Q: A loop tryptophan, flanked by a phenylalanine and a glutamate, stands out at this site on Immunity protein 21 from Botrimarina mediterranea. The target sequence is: MSMPSKFRLLSDWIESNGGPLVLTSTQNAKAWRGGFWEDESSHYRAACNVKGWTGLILIEGHQFAVLNDLPLPTIAANVDDSTLLIRWLYAESDEELLGAAADWVSRFDSKSVPACEIELACRPGSLVIFDSAYDGTADHGGATFEIEYPAESIRTYMVEADEQTAFLVDRLV

The starting design, a minibinder of 79 residues, is: MEERRRRIRRKIFRRALDQLFEVIDLYKEYKGDDPEERKIFKYAIYYLLSLLRKYKTDEDDIDVDDLEEYVEDIFEEFE

Computed backbone of the complex, before any changes:
Amino acid sequence: MSMPSKFRLLSDWIESNGGPLVLTSTQNAKAWRGGFWEDESSHYRAACNVKGWTGLILIEGHQFAVLNDLPLPTIAANVDDSTLLIRWLYAESDEELLGAAADWVSRFDSKSVPACEIELACRPGSLVIFDSAYDGTADHGGATFEIEYPAESIRTYMVEADEQTAFLVDRLV
Amino acid sequence: MEERRRRIRRKIFRRALDQLFEVIDLYKEYKGDDPEERKIFKYAIYYLLSLLRKYKTDEDDIDVDDLEEYVEDIFEEFE
Repeated sequence: MSMPSKFRLLSDWIESNGGPLVLTSTQNAKAWRGGFWEDESSHYRAACNVKGWTGLILIEGHQFAVLNDLPLPTIAANVDDSTLLIRWLYAESDEELLGAAADWVSRFDSKSVPACEIELACRPGSLVIFDSAYDGTADHGGATFEIEYPAESIRTYMVEADEQTAFLVDRLV
Repeated sequence: MEERRRRIRRKIFRRALDQLFEVIDLYKEYKGDDPEERKIFKYAIYYLLSLLRKYKTDEDDIDVDDLEEYVEDIFEEFE
């Protein structure tokens, strides 16, 4: 079933080279240095140590959301006045997964309990998703997209639409 | 509920396994001369091994210790 007219993709699918993805503002991304595992102080090591599907890291007082527990292909979308990330867990096709995600969002119940939630302040403007192993301004497969509405948190939902289709939805709320 | 959770864990394990072999190929096929970039693939491999250990169920016949030995042999061959 096709989406209501308000569902709109904001990016292409974003993938890492195997490590966690990070979401932050384009301004905050300038503070992310990436790094490698054996450097206990590296930002990469900090990202890999986040527990759960979504976690928060503070670097130089700036907030970074870590999309973790499995580096899943991630796409940004907009529904009405809300921004979402959709993380690809399994499906027969991208089309079926995005259709199921759009359907889930159309029926979203605000009383639904998220799998996890972090506090992340997002002002309207430019956000970026990138591979945690690289510098936050490096041109390595990340994506920048615009949000129109502020958010104070990210709520992550684990959705199994059927036995063949599952994804995560990160709602910026 | 327990069956659903085990099914999801099994699917996560299989996805992490597929991704591990993709990153192993990136490591082996790296043609550049920047040793730091090649290390990024090596570290992603260790991260994915840790996820395999976390999500392994009794239904998975794969021994993650054997996988780790396999990748260590690859590191020795290509480094």

How do the two meet?

A: That tryptophan is the target's W37. The binder's helix 2 lies against it and reaches the target's D69 and L70, while helix 1 meets the target's L89, Y90 and E160. Every structure and outcome here is computed, and none has been confirmed by experiment.

Q: Will Q19I, in helix 1, let the binder engage the target more strongly?

A: No, far less strongly, according to the prediction. The binder's Q19 only grazes the target's S16, G18, L70 and P71, yet with isoleucine no reliable placement emerges. Such light contacts do not explain so large a loss. The starting design remains the current lead.

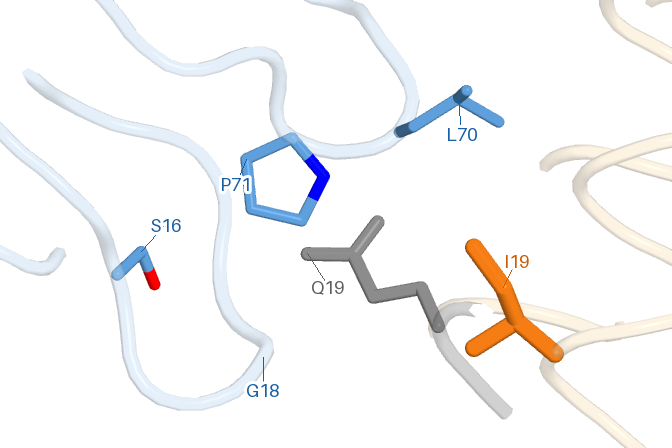
Close-up of Q19I with the old side chain in gray, the new one in orange, and target residues S16, G18, L70 and P71 in blue. Dashes in these pictures mark polar contacts in a single prediction; the text follows the consensus of the predictions, so the two can differ.

Q: Do R7A in helix 1 and Y55E in helix 2 make this a weaker binder?

A: Yes, a weaker one is predicted, with an uncertain pose, so both are dropped. The binder's R7 forms a salt bridge with target E160, and its Y55 hydrogen-bonds to target D69. Alanine cannot keep that bridge, and glutamate might repel D69, but either substitution could be responsible.

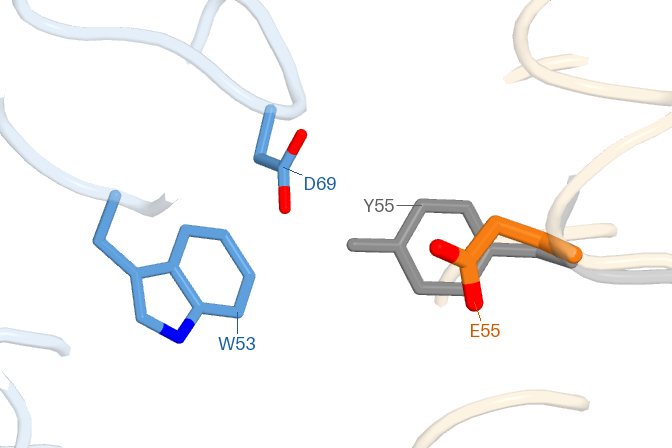
Y55E, with the variant laid onto the earlier design's pose, beside target residues W53 and D69.

Q: How would you classify I12V with R15H, both in helix 1: enhancing, neutral or detrimental?

A: Detrimental to predicted affinity, and neither is kept. The binder's I12 rests against target W53 and L89, and its R15 against target L70, P73 and W88. The shorter replacements may fail to reach that surface, though the variant's position is too uncertain to tell.

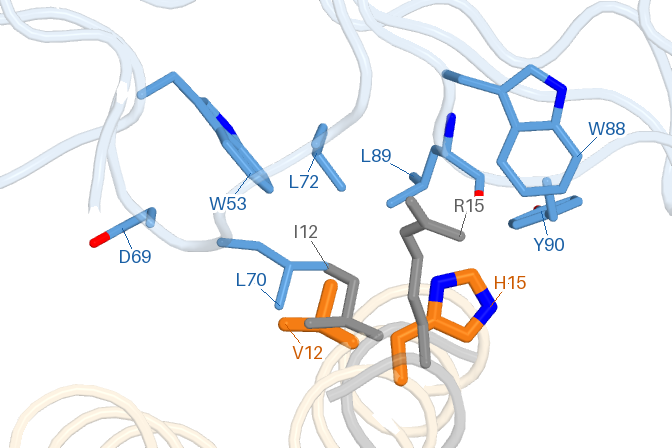
R15H and I12V among target residues including W53, L70, W88 and L89.

Q: Is binding lower or higher after I40N in helix 2?

A: Lower, as computed, so the starting design stands. The binder's I40 nestles against target A133 and Y134, whereas the asparagine variant finds no dependable pose. A polar amide is probably a poor match for that nonpolar patch.

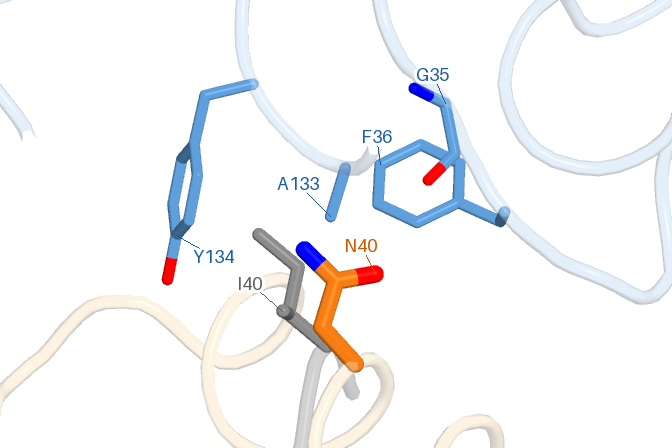
I40N beside target residues G35, F36, A133 and Y134.

Q: Might a variant with R4Y in helix 1 and L51P in helix 2 be expected to bind more poorly?

A: No, it is expected to bind far better, and it becomes the current lead. Binder position 4 trades a salt bridge with target E160 for packing against it, while P51 meets target D69 and L70 as the leucine does. Elsewhere, the binder's R15 gains a hydrogen bond to the backbone of target L89 and its Q19 settles against target P71, although its I8 leaves target M158. Proline often distorts a helix and might adjust the fit here, but this step cannot separate the two substitutions.

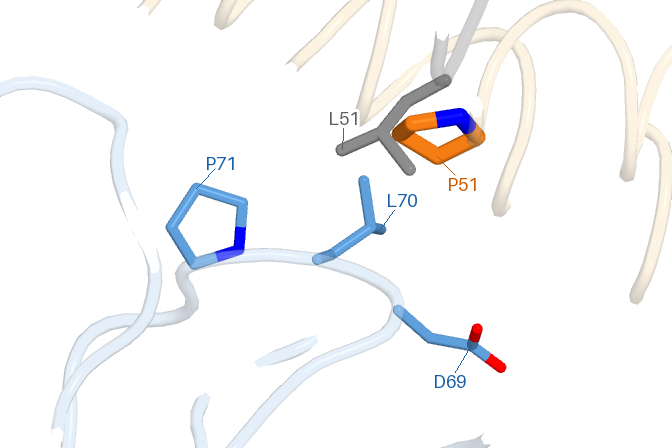
L51P with target residues D69, L70 and P71.

Q: Will Y43G, in helix 2, let the binder engage more strongly?

A: Yes, more strongly in the prediction, and it is carried forward. The binder's Y43 lies against target F36, W37, E38 and Y44 and hydrogen-bonds to E38. Glycine gives that up for a hydrogen bond from its backbone to target Y44. The binder's K39 and I40 also gain contact with target F36, and its E37 hydrogen-bonds to target Y134. Removing the ring plausibly lets the helix sit closer.

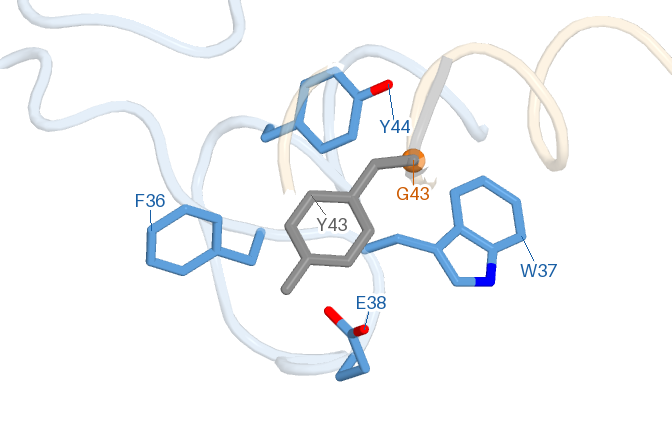
Y43G with target residues F36, W37, E38 and Y44.

Q: Can you tell me whether I12M, A16G and V23T, all in helix 1, make a weaker binder?

A: Not weaker; it is predicted to be stronger, in fact, and all three join the current lead. The binder's M12 keeps contact with target L70 and L89 but leaves W53. Its G16 and T23, like their predecessors, only brush the target. The binder's Y4 gains a hydrogen bond to the backbone of target M158, while its I8 and K11 pick up target M158 and L89 respectively. The helix may seat better, though no one substitution can take the credit.

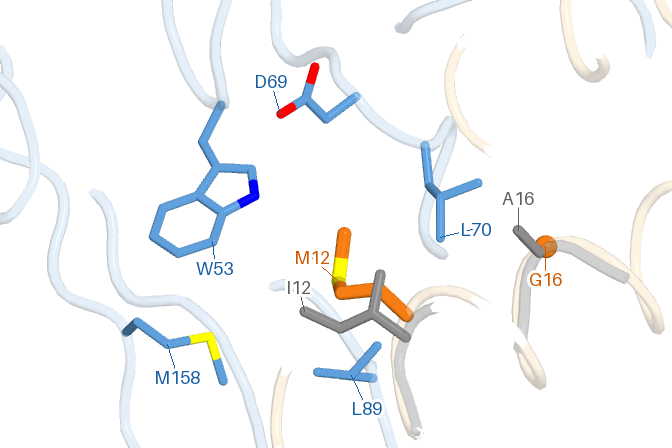
I12M and A16G with target residues W53, D69, L70, L89 and M158.

Q: Is the effect of E37M with F41M, in helix 2, enhancing, neutral or detrimental?

A: Detrimental, as modelled, so the pair is discarded. The binder's E37 hydrogen-bonds to target Y134 and its F41 leans on target N17, while the methionines make only glancing contact. Losing either the polar bond or the aromatic packing could account for it.

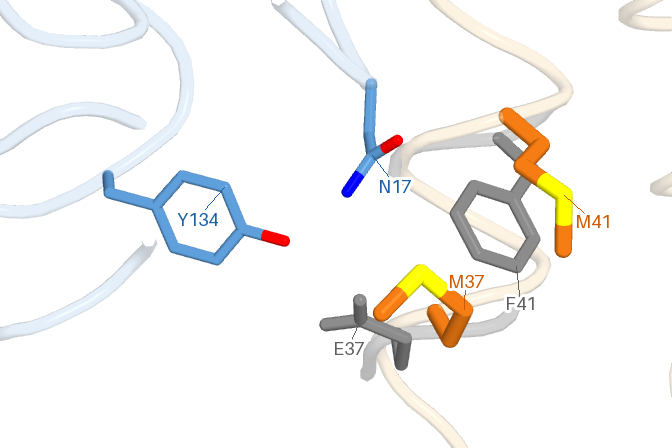
E37M and F41M beside target residues N17 and Y134.

Q: Is binding lower or higher after Y4M, M12I and Q19K in helix 1?

A: Neither; predicted binding is essentially the same, and the current lead stays. The binder's M4 lacks tyrosine's bond to target M158, its I12 exchanges target L70 for W53, and its K19 hydrogen-bonds to the target backbone at S16 instead of P71. Gains and losses may cancel.

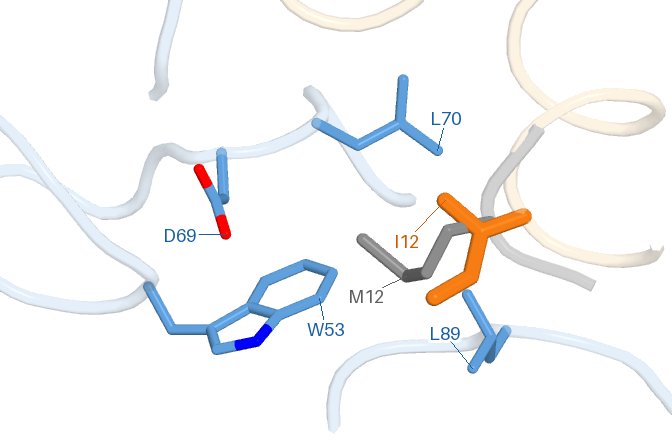
M12I with target residues W53, D69, L70 and L89.

Q: Might E37L with L48T, both in helix 2, bind more poorly?

A: Yes, poorer binding is expected, and neither is retained. The binder's L37 cannot make glutamate's hydrogen bond to target Y134, and its smaller, more polar T48 loses leucine's packing against target P71. Backbone bonds from binder G43 and A44 to target Y44 also vanish, suggesting a more loosely seated helix.

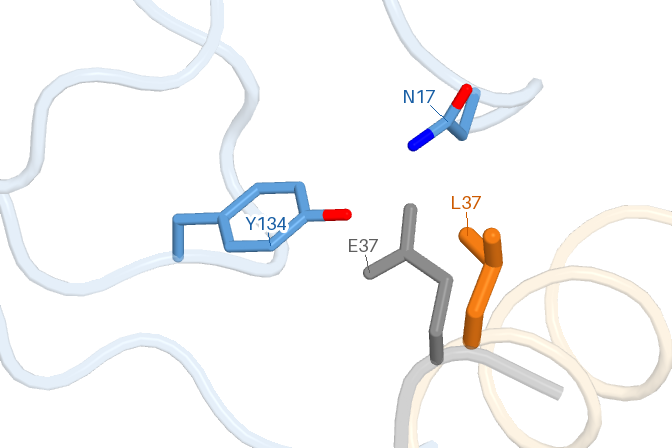
E37L beside target residues N17 and Y134.

Q: Will T23Q in helix 1, with K39R and G43Y in helix 2, let the binder engage more strongly?

A: No, less strongly by prediction, so the current lead holds. The binder's Q23 gains a hydrogen bond to the backbone of target N17, and its restored Y43 recovers the contacts around target W37. However, position 43 loses its backbone bond to target Y44, binder R39 only skims target F36, and binder E37 loses its bond to target Y134. That fits the earlier preference for glycine without isolating it.

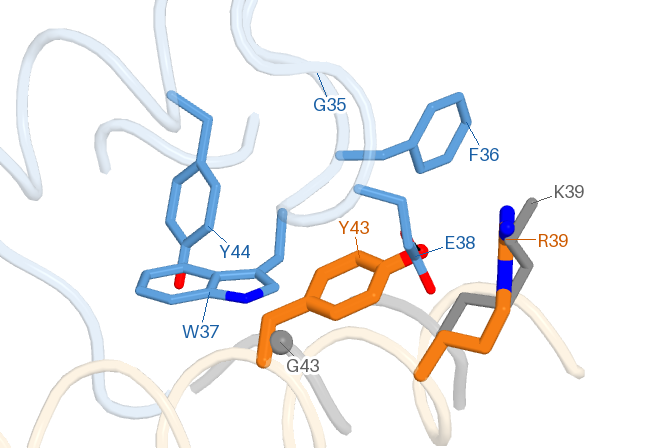
G43Y and K39R with target residues G35, F36, W37, E38 and Y44.

Q: I wonder whether E37D alone, in helix 2, makes a weaker binder.

A: Not weaker, just equivalent in the prediction, so the current lead keeps glutamate. Aspartate gives up packing against target Y134 but preserves the hydrogen bond. This suggests that the carboxylate matters more than the length of the side chain.

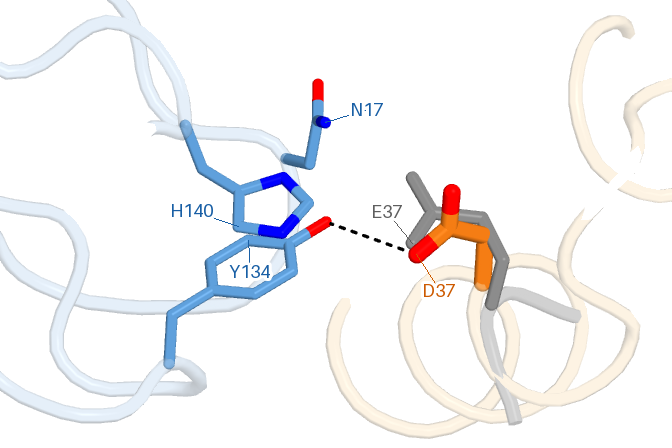
E37D with target residues N17, Y134 and H140.

Q: How do R7H and I8F in helix 1, with A44Q in helix 2, classify: enhancing, neutral or detrimental?

A: Neutral for computed affinity, and they are not adopted. The binder's H7 replaces the salt bridge to target E160 with a hydrogen bond to the backbone of E163. Position 8 shifts from target M158 and E160 to W53, L89 and Y90, and binder Q44 adds a hydrogen bond to target D131. Binder K11 also loses its bridge to E160, so the new contacts may merely repay the losses.

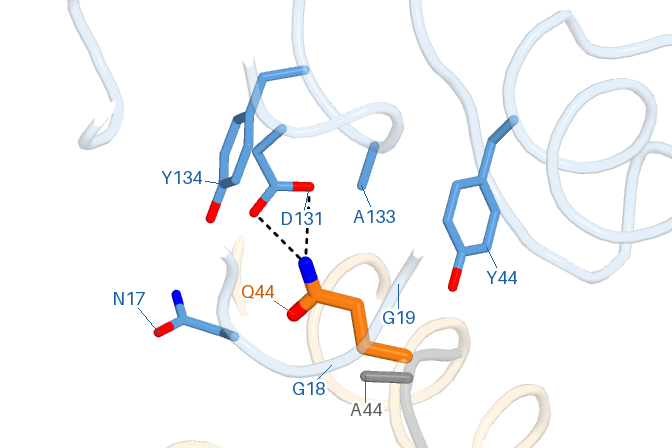
A44Q among target residues including N17, G18, Y44, D131 and A133.

Q: Is binding lower or higher after Y4L in helix 1 and P51H in helix 2?

A: Far lower, as predicted, and both are dropped. The binder's L4 still touches target E160 but lacks the hydrogen bond to M158. Its H51 keeps proline's contacts and even adds a hydrogen bond to target D69, while its K11 comes away from target L89 and A166. These are the positions behind the earlier large gain, again changed together, so their shares remain unknown.

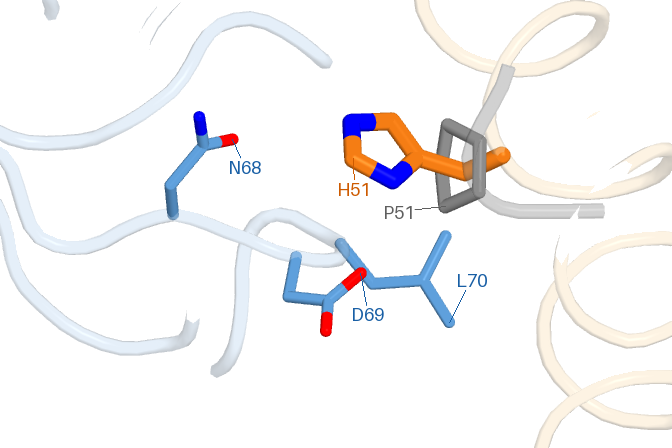
P51H with target residues N68, D69 and L70.

Q: Might K39R with I40L, in helix 2, be expected to bind more poorly?

A: Yes, poorer binding is expected, leaving the current lead in place. The binder's R39 adds a salt bridge to target E38, and its L40 keeps isoleucine's partners. Yet the hydrogen bonds from binder E37 to target Y134, and from the binder's backbone to target Y44, disappear. Those losses may outweigh the new bridge.

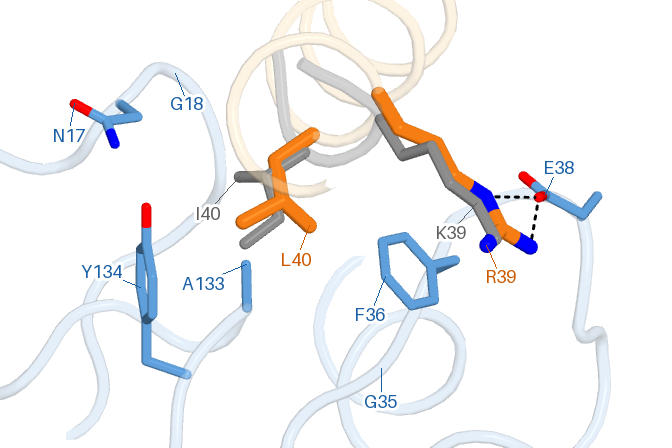
I40L and K39R among target residues including F36, E38, A133 and Y134.

Q: Will R7N in helix 1 and I40F in helix 2 let the binder engage more strongly?

A: No, far less strongly as modelled, and neither is kept. The binder's N7 reduces the salt bridge with target E160 to a hydrogen bond. Its F40 still meets target F36, A133 and Y134, but its K11 leaves target L89 and A166, and its Q19 loses the bond to target P71. The lost charge, the bulkier ring or both could unsettle the fit.

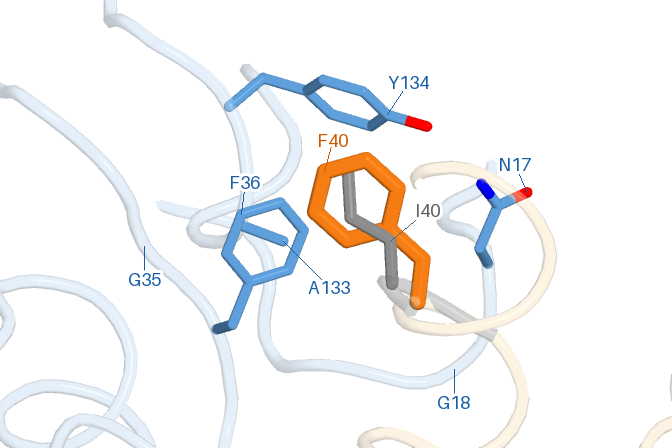
I40F among target residues including F36, A133 and Y134.

Q: Does I40L by itself, in helix 2, make a weaker binder?

A: Yes, a weaker binder is predicted, so isoleucine stays. Leucine holds on to target F36 and Y134 but misses A133, and binder E37 loses its hydrogen bond to Y134. Since the two side chains are isomers, shape is the likely reason: isoleucine branches closer to the backbone.

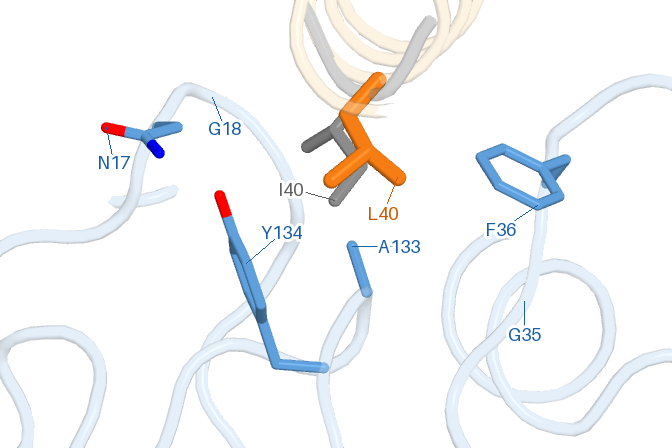
I40L with target residues N17, G18, G35, F36, A133 and Y134.

Q: Which design comes out best overall?

A: The one carrying R4Y, I12M, A16G, V23T, Y43G and L51P. It is predicted to bind far better than the start, with a confidently modelled interface. Its sequence is: MEEYRRRIRRKMFRRGLDQLFETIDLYKEYKGDDPEERKIFKGAIYYLLSPLRKYKTDEDDIDVDDLEEYVEDIFEEFE

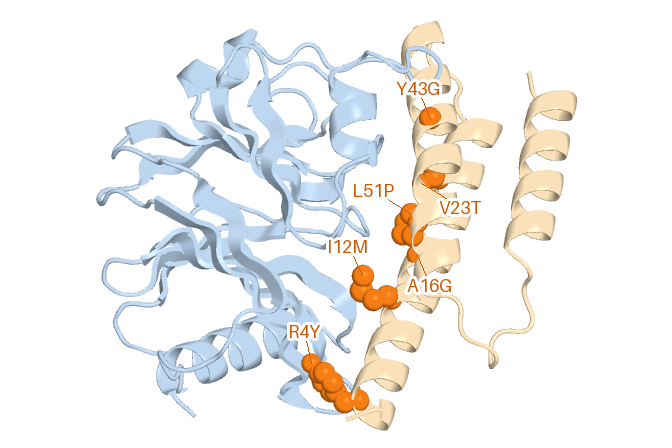
The whole final complex, with the target pale blue, the binder pale orange, and side chains that differ from the start as orange spheres.

Q: What does this target want from a binder?

A: On helix 2, the predictions favor isoleucine at 40 against target F36, A133 and Y134, glycine at 43 beside target Y44, and an acidic residue at 37 to hydrogen-bond with Y134. Further along, binder Y47 and L48 cover target P71, while binder K54 and Y55 offer polar partners to target D69.

On helix 1, they favor positive charges at 7 and 11 facing target E160, and a nonpolar residue at 12 and a long arginine at 15 over target L70 and L89. Position 19 appears to prefer a polar side chain. Tyrosine at 4 is favored together with proline at 51 in helix 2, but only as a pair.

The predictions argue against isoleucine at 19, asparagine or leucine at 40, and tyrosine at 43. Less certainly, because other substitutions accompany them, they disfavor phenylalanine at 40 and nonpolar residues at 37. An added hydrogen bond or salt bridge does not assure better predicted binding when contacts elsewhere along the helices are lost.